# Mutating a nanobody against a bacterial acylphosphatase

The target is a bacterial acylphosphatase: MNQTNIIGVKVLILGKVQGVGYRQWTVRKARELGLKGWVRNLSNGHVEATFEGEKNIIEQMIKSCHTGPSNARVTEVIVKTKTPDFLEGFEIKFDG

The starting nanobody, numbered sequentially along its chain: EVQLVESGGGLVQAGGFLRLSCELRGSISDSDAVAWFRQAPGKEREFVAGMLLTTLYAEFVKGRFTISRDNAKSTVYLQMSSLKPEDTAIYFCARSEEFGRNMQGSPGIYWGRGTQVTVSS

A model of the two together, with the target as the first chain:
Amino acid sequence: MNQTNIIGVKVLILGKVQGVGYRQWTVRKARELGLKGWVRNLSNGHVEATFEGEKNIIEQMIKSCHTGPSNARVTEVIVKTKTPDFLEGFEIKFDG
Amino acid sequence: EVQLVESGGGLVQAGGFLRLSCELRGSISDSDAVAWFRQAPGKEREFVAGMLLTTLYAEFVKGRFTISRDNAKSTVYLQMSSLKPEDTAIYFCARSEEFGRNMQGSPGIYWGRGTQVTVSS
């Protein structure tokens, strides 16, 4: 079975992004794309996520994060690469 | 210590073009965010273009500039066209682990010394 090159990213989403369905949207979109990872709210008002998957798919997810769900107003998406943890699914984590 | 050296600046007429280069000491990889910023006299340094997995451009660029990278040569480029007098500034190359429009505030950001671009009317 051929192995896919899996990379990871941590993403911080700034703006009016809590209380607008962002986390639920993120789970739906990441699962549609076959990405693994998690998403959570932070106490400072940001949304934090990790995504693991193929580079091209992660690029698509990052572009989508700049828009988010219709009620979000995203002002910035900060991206950093990370070593994948090889997670099994995509879930909402408790707030940090 | 990581060093970045910009080149390719100079004096150019409005409507003209320049290609800026930034040579980074040491190896770079797809894990390195790279960007160009600019600073006109009396103004704050402002984001021009940057890339990690995706590419971002400041609104004022309006398709006139293109950022690119060659990791094998440890080099970042800014191809500038349709230059305007308001593009006159010192242009800085930057490297960071974090990427976004406000990466100038990121801890661990590294800056070059800058290269002057002057656009005459």
């Amino acid at each position: 079975m051929n192995q896919t090159n899996i990379i990871g990213v941590k993403v911080l989403i700034l703006g009016k992004v809590q209380g607008v369905g962002y986390r639920q949207w993120t789970v739906r979109k990441a699962r549609e794309l076959g990405l693994k990872g998690w998403v959570r709210n932070l106490s400072n008002g940001h949304v934090e996520a990790t995504f693991e998957g193929e580079k091209n798919i992660i690029e698509q997810m990052i572009k989508s994060c700049h828009t988010g769900p219709s009620n979000a107003r995203v002002t910035e998406v900060i991206v950093k690469t990370k070593t994948p943890d090889f997670l099994e699914g995509f879930e909402i984590k408790f707030d940090g | 210590e990581v060093q970045l050296v910009e080149s390719g600046g100079g004096l150019v007429q409005a409507g003209g073009f320049l290609r800026l280069s930034c040579e980074l000491r040491g190896s770079i990889s797809d894990s390195d965010a790279v960007a160009w910023f600019r600073q006109a006299p009396g103004k704050e340094r402002e984001f021009v273009a940057g890339m990690l997995l995706t590419t971002l451009y400041a609104e004022f660029v309006k398709g006139r500039f293109t950022i690119s990278r060659d990791n094998a040569k440890s080099t970042v480029y800014l191809q500038m066209s349709s230059l305007k007098p308001e593009d006159t500034a010192i242009y800085f190359c930057a490297r960071s682990e974090e990427f976004g429009r406000n990466m100038q505030g990121s801890p661990g950001i590294y800056w070059g010394r800058g290269t002057q671009v002057t656009v005459s009317s």

All structures and binding outcomes here are computed predictions, not measurements.

## CDR1 and CDR2 at the target's strands and helix

Consider Leu52→Tyr, in CDR2, where the leucine rests on the target's Val79 and Thr81. Relative to the starting design, predicted affinity is sharply lowered. The mutant has no reliable docked position, perhaps because the ring is too bulky against this strand.

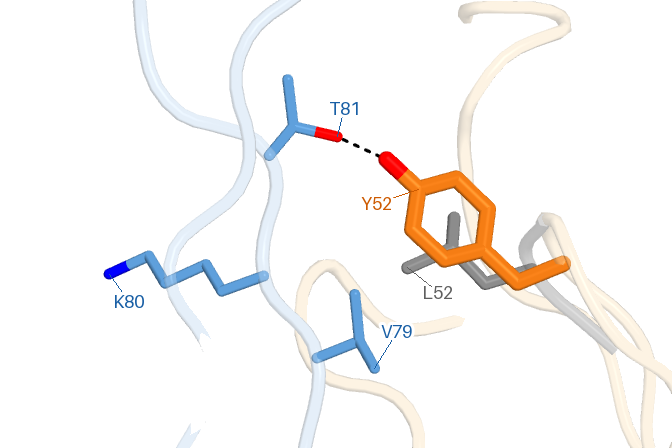
Leu52→Tyr beside Val79, Lys80 and Thr81, with the old side chain gray, the new one orange and target residues blue. In every panel, a dashed line is a polar contact in that particular model; only those that persist from model to model count as bonds in the text.

Leu52→Arg replaces the same contacts with Val79 and Thr81. The short version: much worse predicted binding. Again the binding mode is uncertain; a long cation may sit poorly so near the target's Lys80.

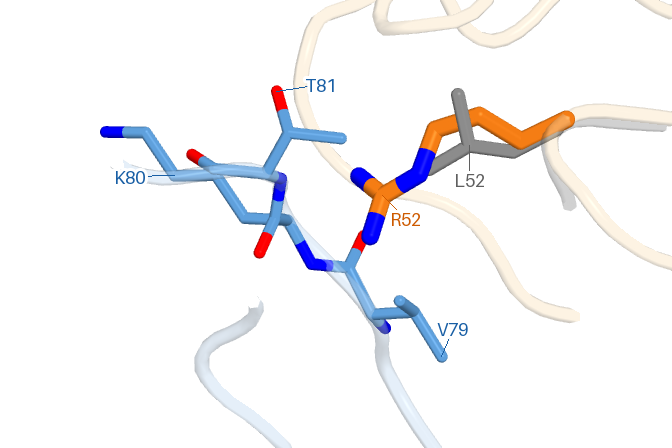
Leu52→Arg, laid onto the earlier design's pose, with target Val79, Lys80 and Thr81.

Leu53→Phe/Gly105→Pro changes a CDR2 leucine lying against the target's Ile7, Lys55 and Ile62, and a CDR3 glycine with no lasting contact. Given this pair, the binder is expected to bind far worse. No convincing complex emerges, and either the ring or the stiffened loop could be responsible.

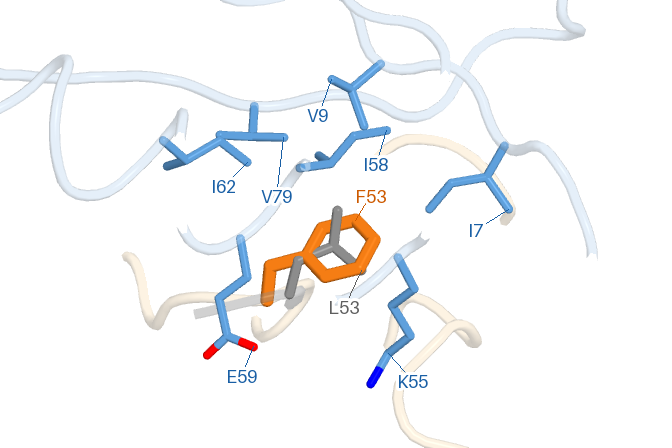
Leu53→Phe among target Ile7, Val9, Lys55, Ile58, Glu59, Ile62 and Val79.

## Around the target's Ile78 to Thr81

Glu98, in CDR3, lies across the target's Ile78 and Lys80. With Glu98→Tyr, predicted affinity falls steeply. The docking becomes uncertain, possibly because the lysine loses an acidic neighbor and must accommodate a ring.

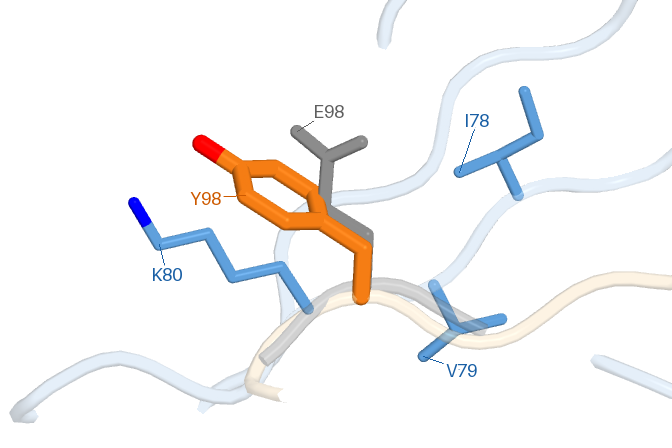
Glu98→Tyr with target Ile78, Val79 and Lys80.

Glu98→Asp shortens that side chain over Ile78 and Lys80 while keeping its charge. In this binder, it greatly reduces predicted binding. With no dependable pose here either, charge alone seems insufficient; glutamate's extra methylene may supply the reach and packing.

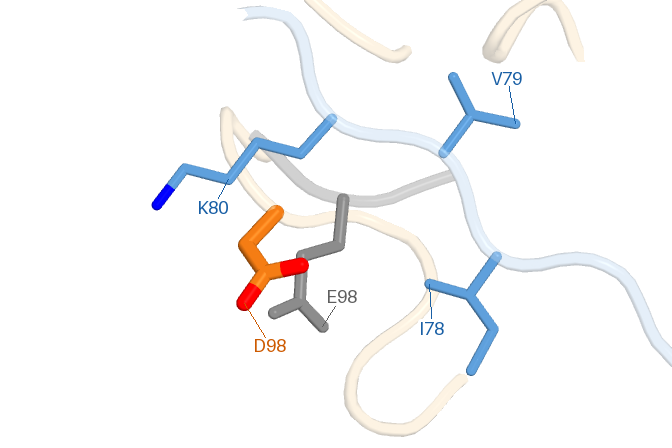
Glu98→Asp, laid onto the earlier design's pose, with target Ile78, Val79 and Lys80.

Ser31→Pro/Leu52→Gly removes a CDR1 hydrogen bond to the target's Thr81 along with the leucine's packing on Val79 and Thr81. Binding-wise, the mutant is predicted to be severely impaired. It finds no settled placement. Both mutations alter backbone freedom, and their effects cannot be separated.

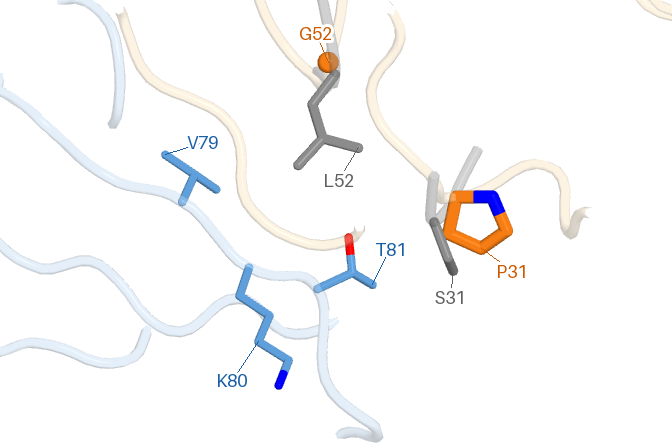
Ser31→Pro/Leu52→Gly with target Val79, Lys80 and Thr81.

Consider Leu52→Gln, a polar replacement for the leucine on Val79 and Thr81. Predicted affinity is raised, and this becomes the best design so far. The glutamine only grazes the target's Val79, Lys80 and Thr81, while the binder's Ser31 trades its hydrogen bond to Thr81 for packing. These contacts do not explain the gain, though a neutral, medium-sized side chain may suit the spot.

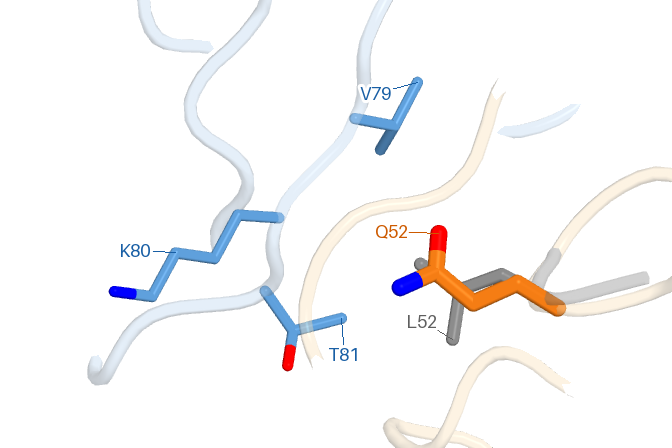
Leu52→Gln with target Val79, Lys80 and Thr81.

## The target's Glu76 and the helix face

Asn102, in CDR3, packs against the target's Glu76 and hydrogen-bonds to it twice, once through backbone. The short version for Asn102→Asp: much worse predicted binding than the best design so far. Only the backbone bond survives, although the binder's Leu56 now meets the target's His66. Repulsion between the two carboxylates is the probable cause.

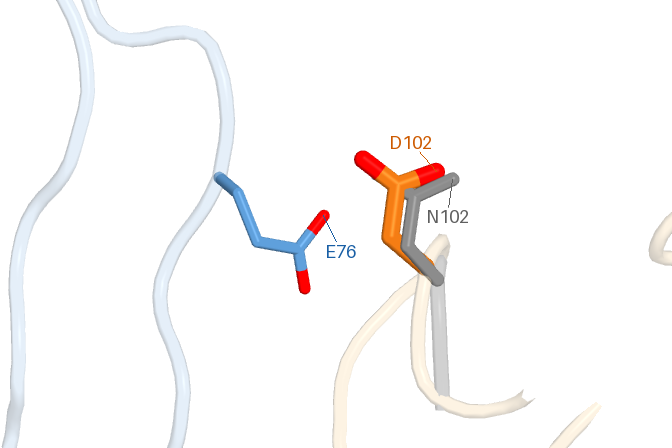
Asn102→Asp with target Glu76.

In CDR2, Thr54 sits on the target's helical Ile62 and Lys63, and Leu56 just brushes His66. If the binder is given Thr54→Ile/Leu56→Glu, it is predicted to bind worse. Ile54 keeps both contacts and Glu56 hydrogen-bonds to His66, so the contacts offer no clear explanation, and neither mutation can be singled out.

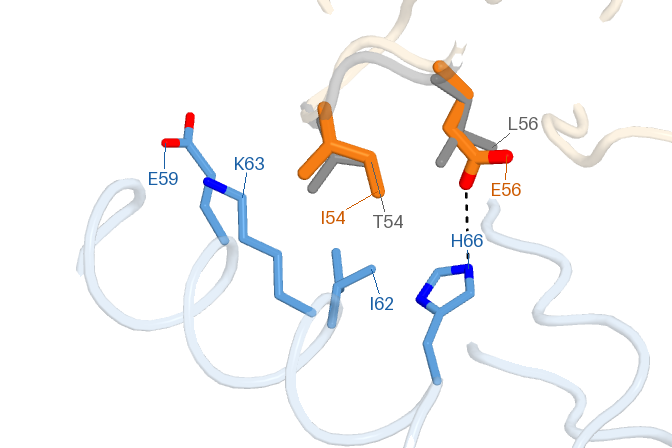
Thr54→Ile/Leu56→Glu with target Glu59, Ile62, Lys63 and His66.

Asn102→Ser/Gly105→His changes the asparagine bonded to Glu76 and the glycine that lacks a steady partner. With this pair, predicted affinity rises, and both mutations are carried forward. Ser102 keeps both hydrogen bonds but gives up the packing, His105 makes no lasting contact, and the binder's Leu56 settles on the target's His66. A neutral hydroxyl suits a carboxylate, but the gain cannot be assigned to either mutation.

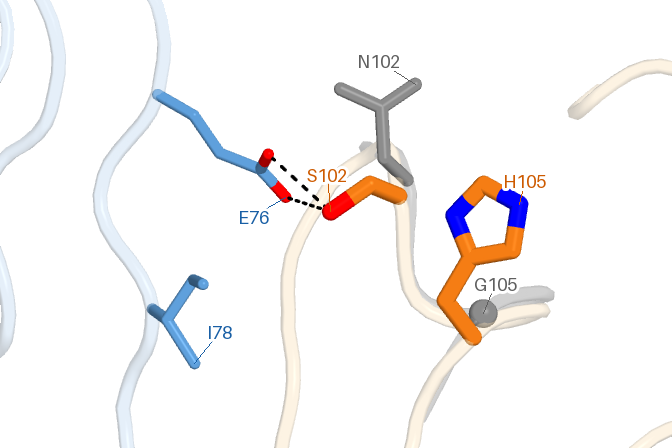
Asn102→Ser/Gly105→His with target Glu76 and Ile78.

Thr54 now lies against the target's Glu59, Ile62 and Lys63. In this binder, Thr54→Trp strongly reduces predicted binding. The indole touches Glu59, Ile62 and Val79, leaving Lys63. The binder's Leu53 shifts from the target's Ile62 to Thr81, and Leu56 loses His66, suggesting that the bulk displaces CDR2 from its seat on the helix.

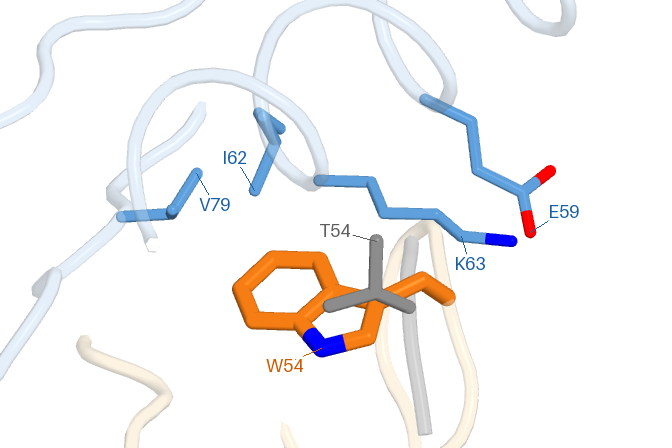
Thr54→Trp with target Glu59, Ile62, Lys63 and Val79.

## CDR3 and its neighbors along the strand

Met103, in CDR3, has no consistent target contact. Binding-wise, the Met103→Lys mutant is predicted to be badly impaired. It cannot be placed with confidence. No lost contact accounts for this; the methionine may support the loop's own shape.

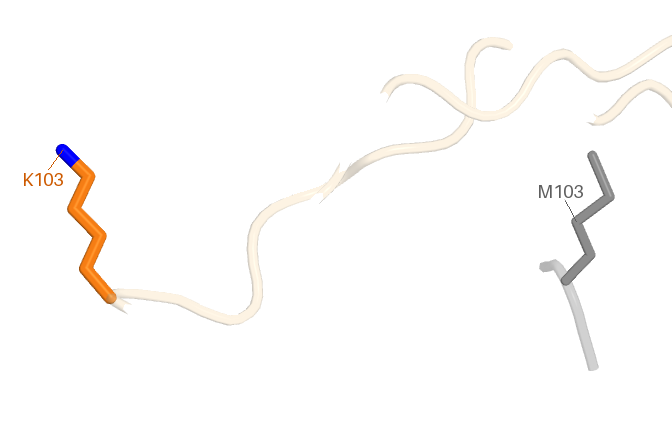
Met103→Lys, laid onto the earlier design's pose, with no target residue close enough to draw.

Consider Ser102→Tyr, at the serine making two hydrogen bonds to the target's Glu76. Predicted affinity is neither appreciably raised nor lowered, and serine stays. Tyrosine keeps the backbone bond and replaces the other with packing, while the binder's Leu56 leaves His66. The position seems to tolerate size better than negative charge.

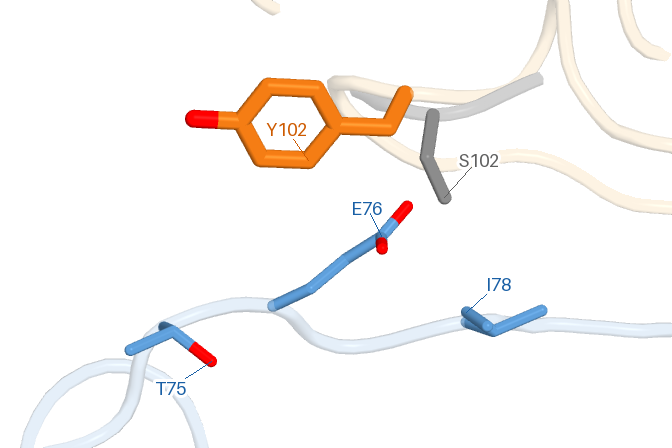
Ser102→Tyr with target Thr75, Glu76 and Ile78.

Ser31 packs against the target's Thr81, and Gln52 skims Val79, Lys80 and Thr81. The short version for Ser31→Gly/Gln52→Met: worse predicted binding. Met52 packs on Val79 and Lys80, but Gly31 scarcely reaches Thr81 and the binder's Glu97 loses its salt bridge to Lys80. Those losses may outweigh the new packing, whichever mutation causes them.

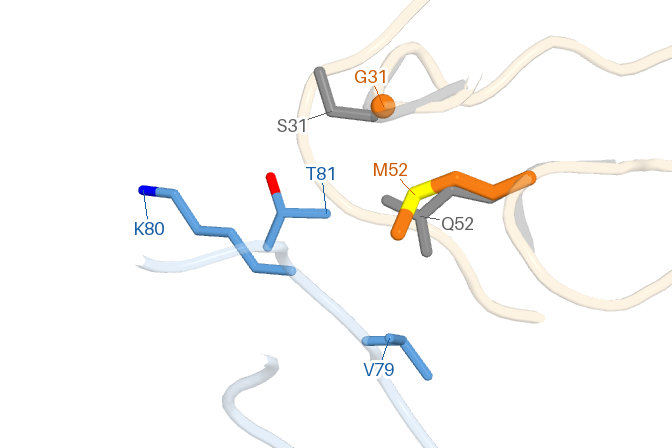
Ser31→Gly/Gln52→Met with target Val79, Lys80 and Thr81.

Phe99, in CDR3, makes a backbone-to-backbone hydrogen bond with the target's Val79. Given Phe99→Leu, the binder is expected to bind worse. That bond persists, and the binder's Leu56 loses its packing on His66. The ring may help brace the loops, though the contacts do not establish this.

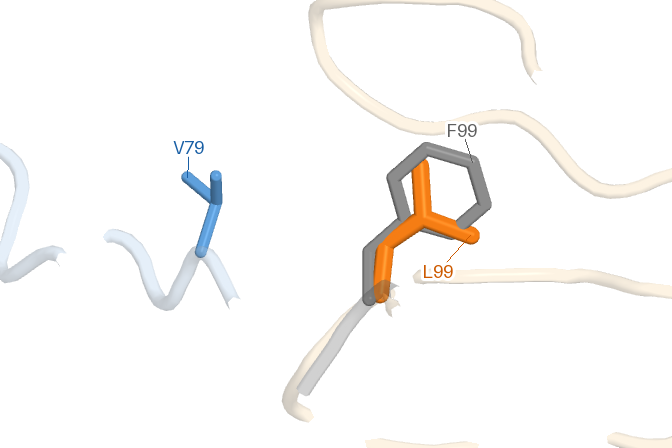
Phe99→Leu with target Val79.

Next door, Gly100 lightly touches the target's Glu76 and Val77. With Gly100→Ile, predicted affinity falls sharply. No trustworthy pose remains. A branched side chain may crowd the strand or forbid a backbone conformation that glycine allows.

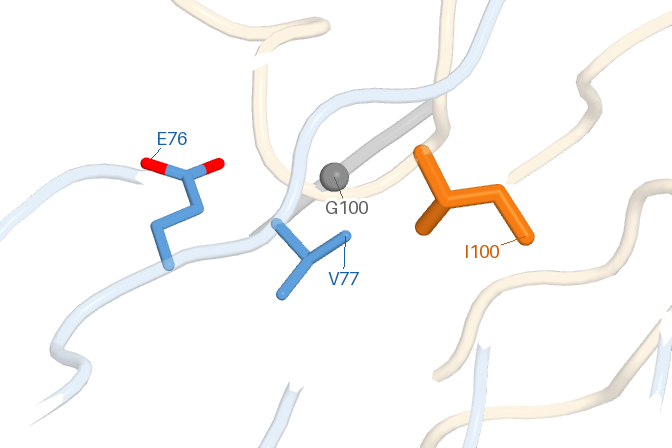
Gly100→Ile, laid onto the earlier design's pose, with target Glu76 and Val77.

## Between helix and sheet

Asp30, in CDR1, forms a salt bridge with the target's Lys55, and Leu53 contacts Ile7, Lys55 and Ile62. In this binder, Asp30→Trp/Leu53→Tyr leaves predicted binding about the same, and the pair is not kept. Trp30 packs on Lys55, while Tyr53 adds Val9, Val79 and a hydrogen bond to Thr81 to the leucine's contacts. These gains may offset the lost salt bridge. An aromatic can evidently fit at 53, so ring size alone is unlikely to explain the earlier Leu53→Phe/Gly105→Pro result.

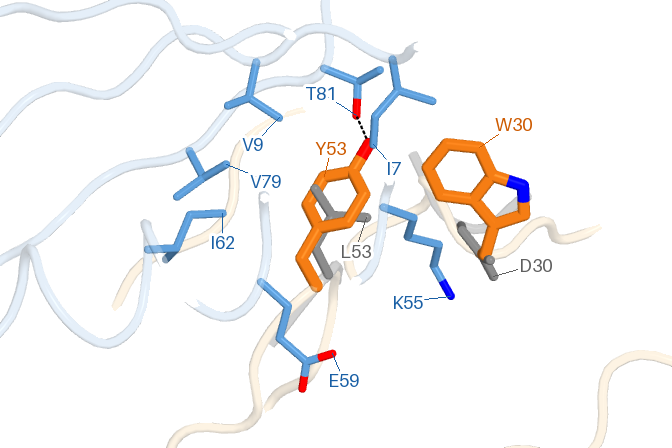
Asp30→Trp/Leu53→Tyr with target Ile7, Val9, Lys55, Glu59, Ile62, Val79 and Thr81.

Leu53→Ile moves the branch point of that same side chain on Ile7, Lys55 and Ile62. Binding-wise, the mutant is predicted to be improved, and it is kept. Ile53 leaves Ile7, retains Lys55 and Ile62, and gains Ile58, Glu59 and Thr81. The binder's Thr54 lets go of the target's Lys63, and Leu56 of His66. The β-branched shape probably fits this stretch of helix more snugly.

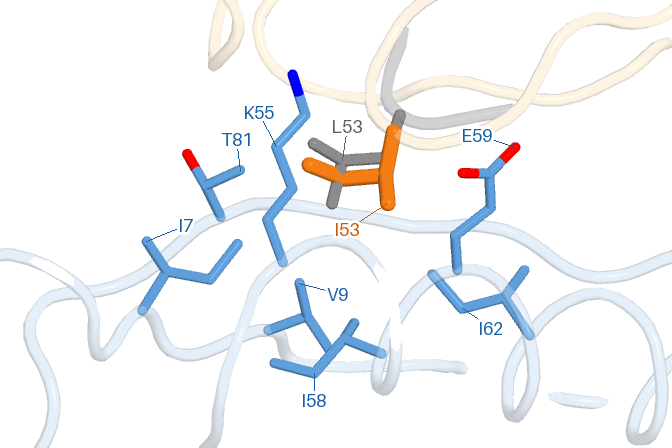
Leu53→Ile with target Ile7, Val9, Lys55, Ile58, Glu59, Ile62 and Thr81.

## What the target wants

The best design overall carries Leu52→Gln/Leu53→Ile/Asn102→Ser/Gly105→His. Its interface is modelled with confidence, and it is predicted to bind far better than the starting nanobody.

Its sequence: EVQLVESGGGLVQAGGFLRLSCELRGSISDSDAVAWFRQAPGKEREFVAGMQITTLYAEFVKGRFTISRDNAKSTVYLQMSSLKPEDTAIYFCARSEEFGRSMQHSPGIYWGRGTQVTVSS

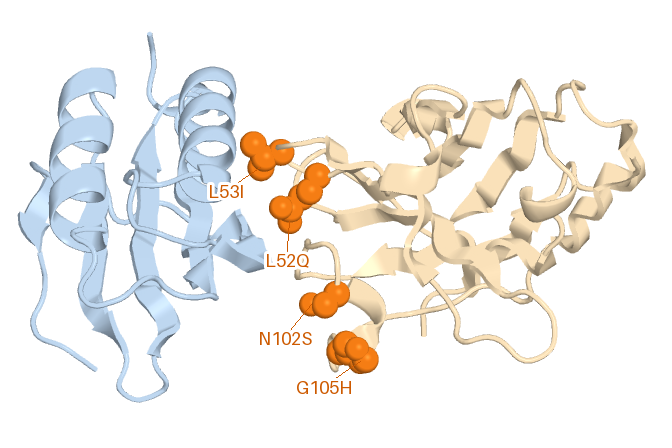
The final complex, target pale blue and binder pale orange, with side chains that differ from the start as orange spheres.

Along the target's strand from Glu76 to Thr81, the predictions favor a CDR3 that bonds through backbone, from the binder's Phe99 to Val79 and from Arg101 to Glu76. They favor glutamates at 97 and 98, the first pairing with the target's Lys80 and the second lying over Ile78 and Lys80. Phe99, Gly100 and Met103 are best retained, apparently for loop shape, and 102 should be neutral.

On the helix, they favor a branched hydrophobe, Ile53, against the target's Lys55, Ile58, Glu59 and Ile62, with the small Thr54 beside it. The binder's Asp30 pairs with Lys55, though it may be replaceable, while Ser31 rests on Thr81 and position 52 does best as glutamine. Packing on the target's His66 comes and goes without tracking the outcome.

The predictions argue against tyrosine or arginine at 52, tryptophan at 54, tyrosine or aspartate at 98, bulk at 100, lysine at 103, and an acid at 102 facing the target's Glu76.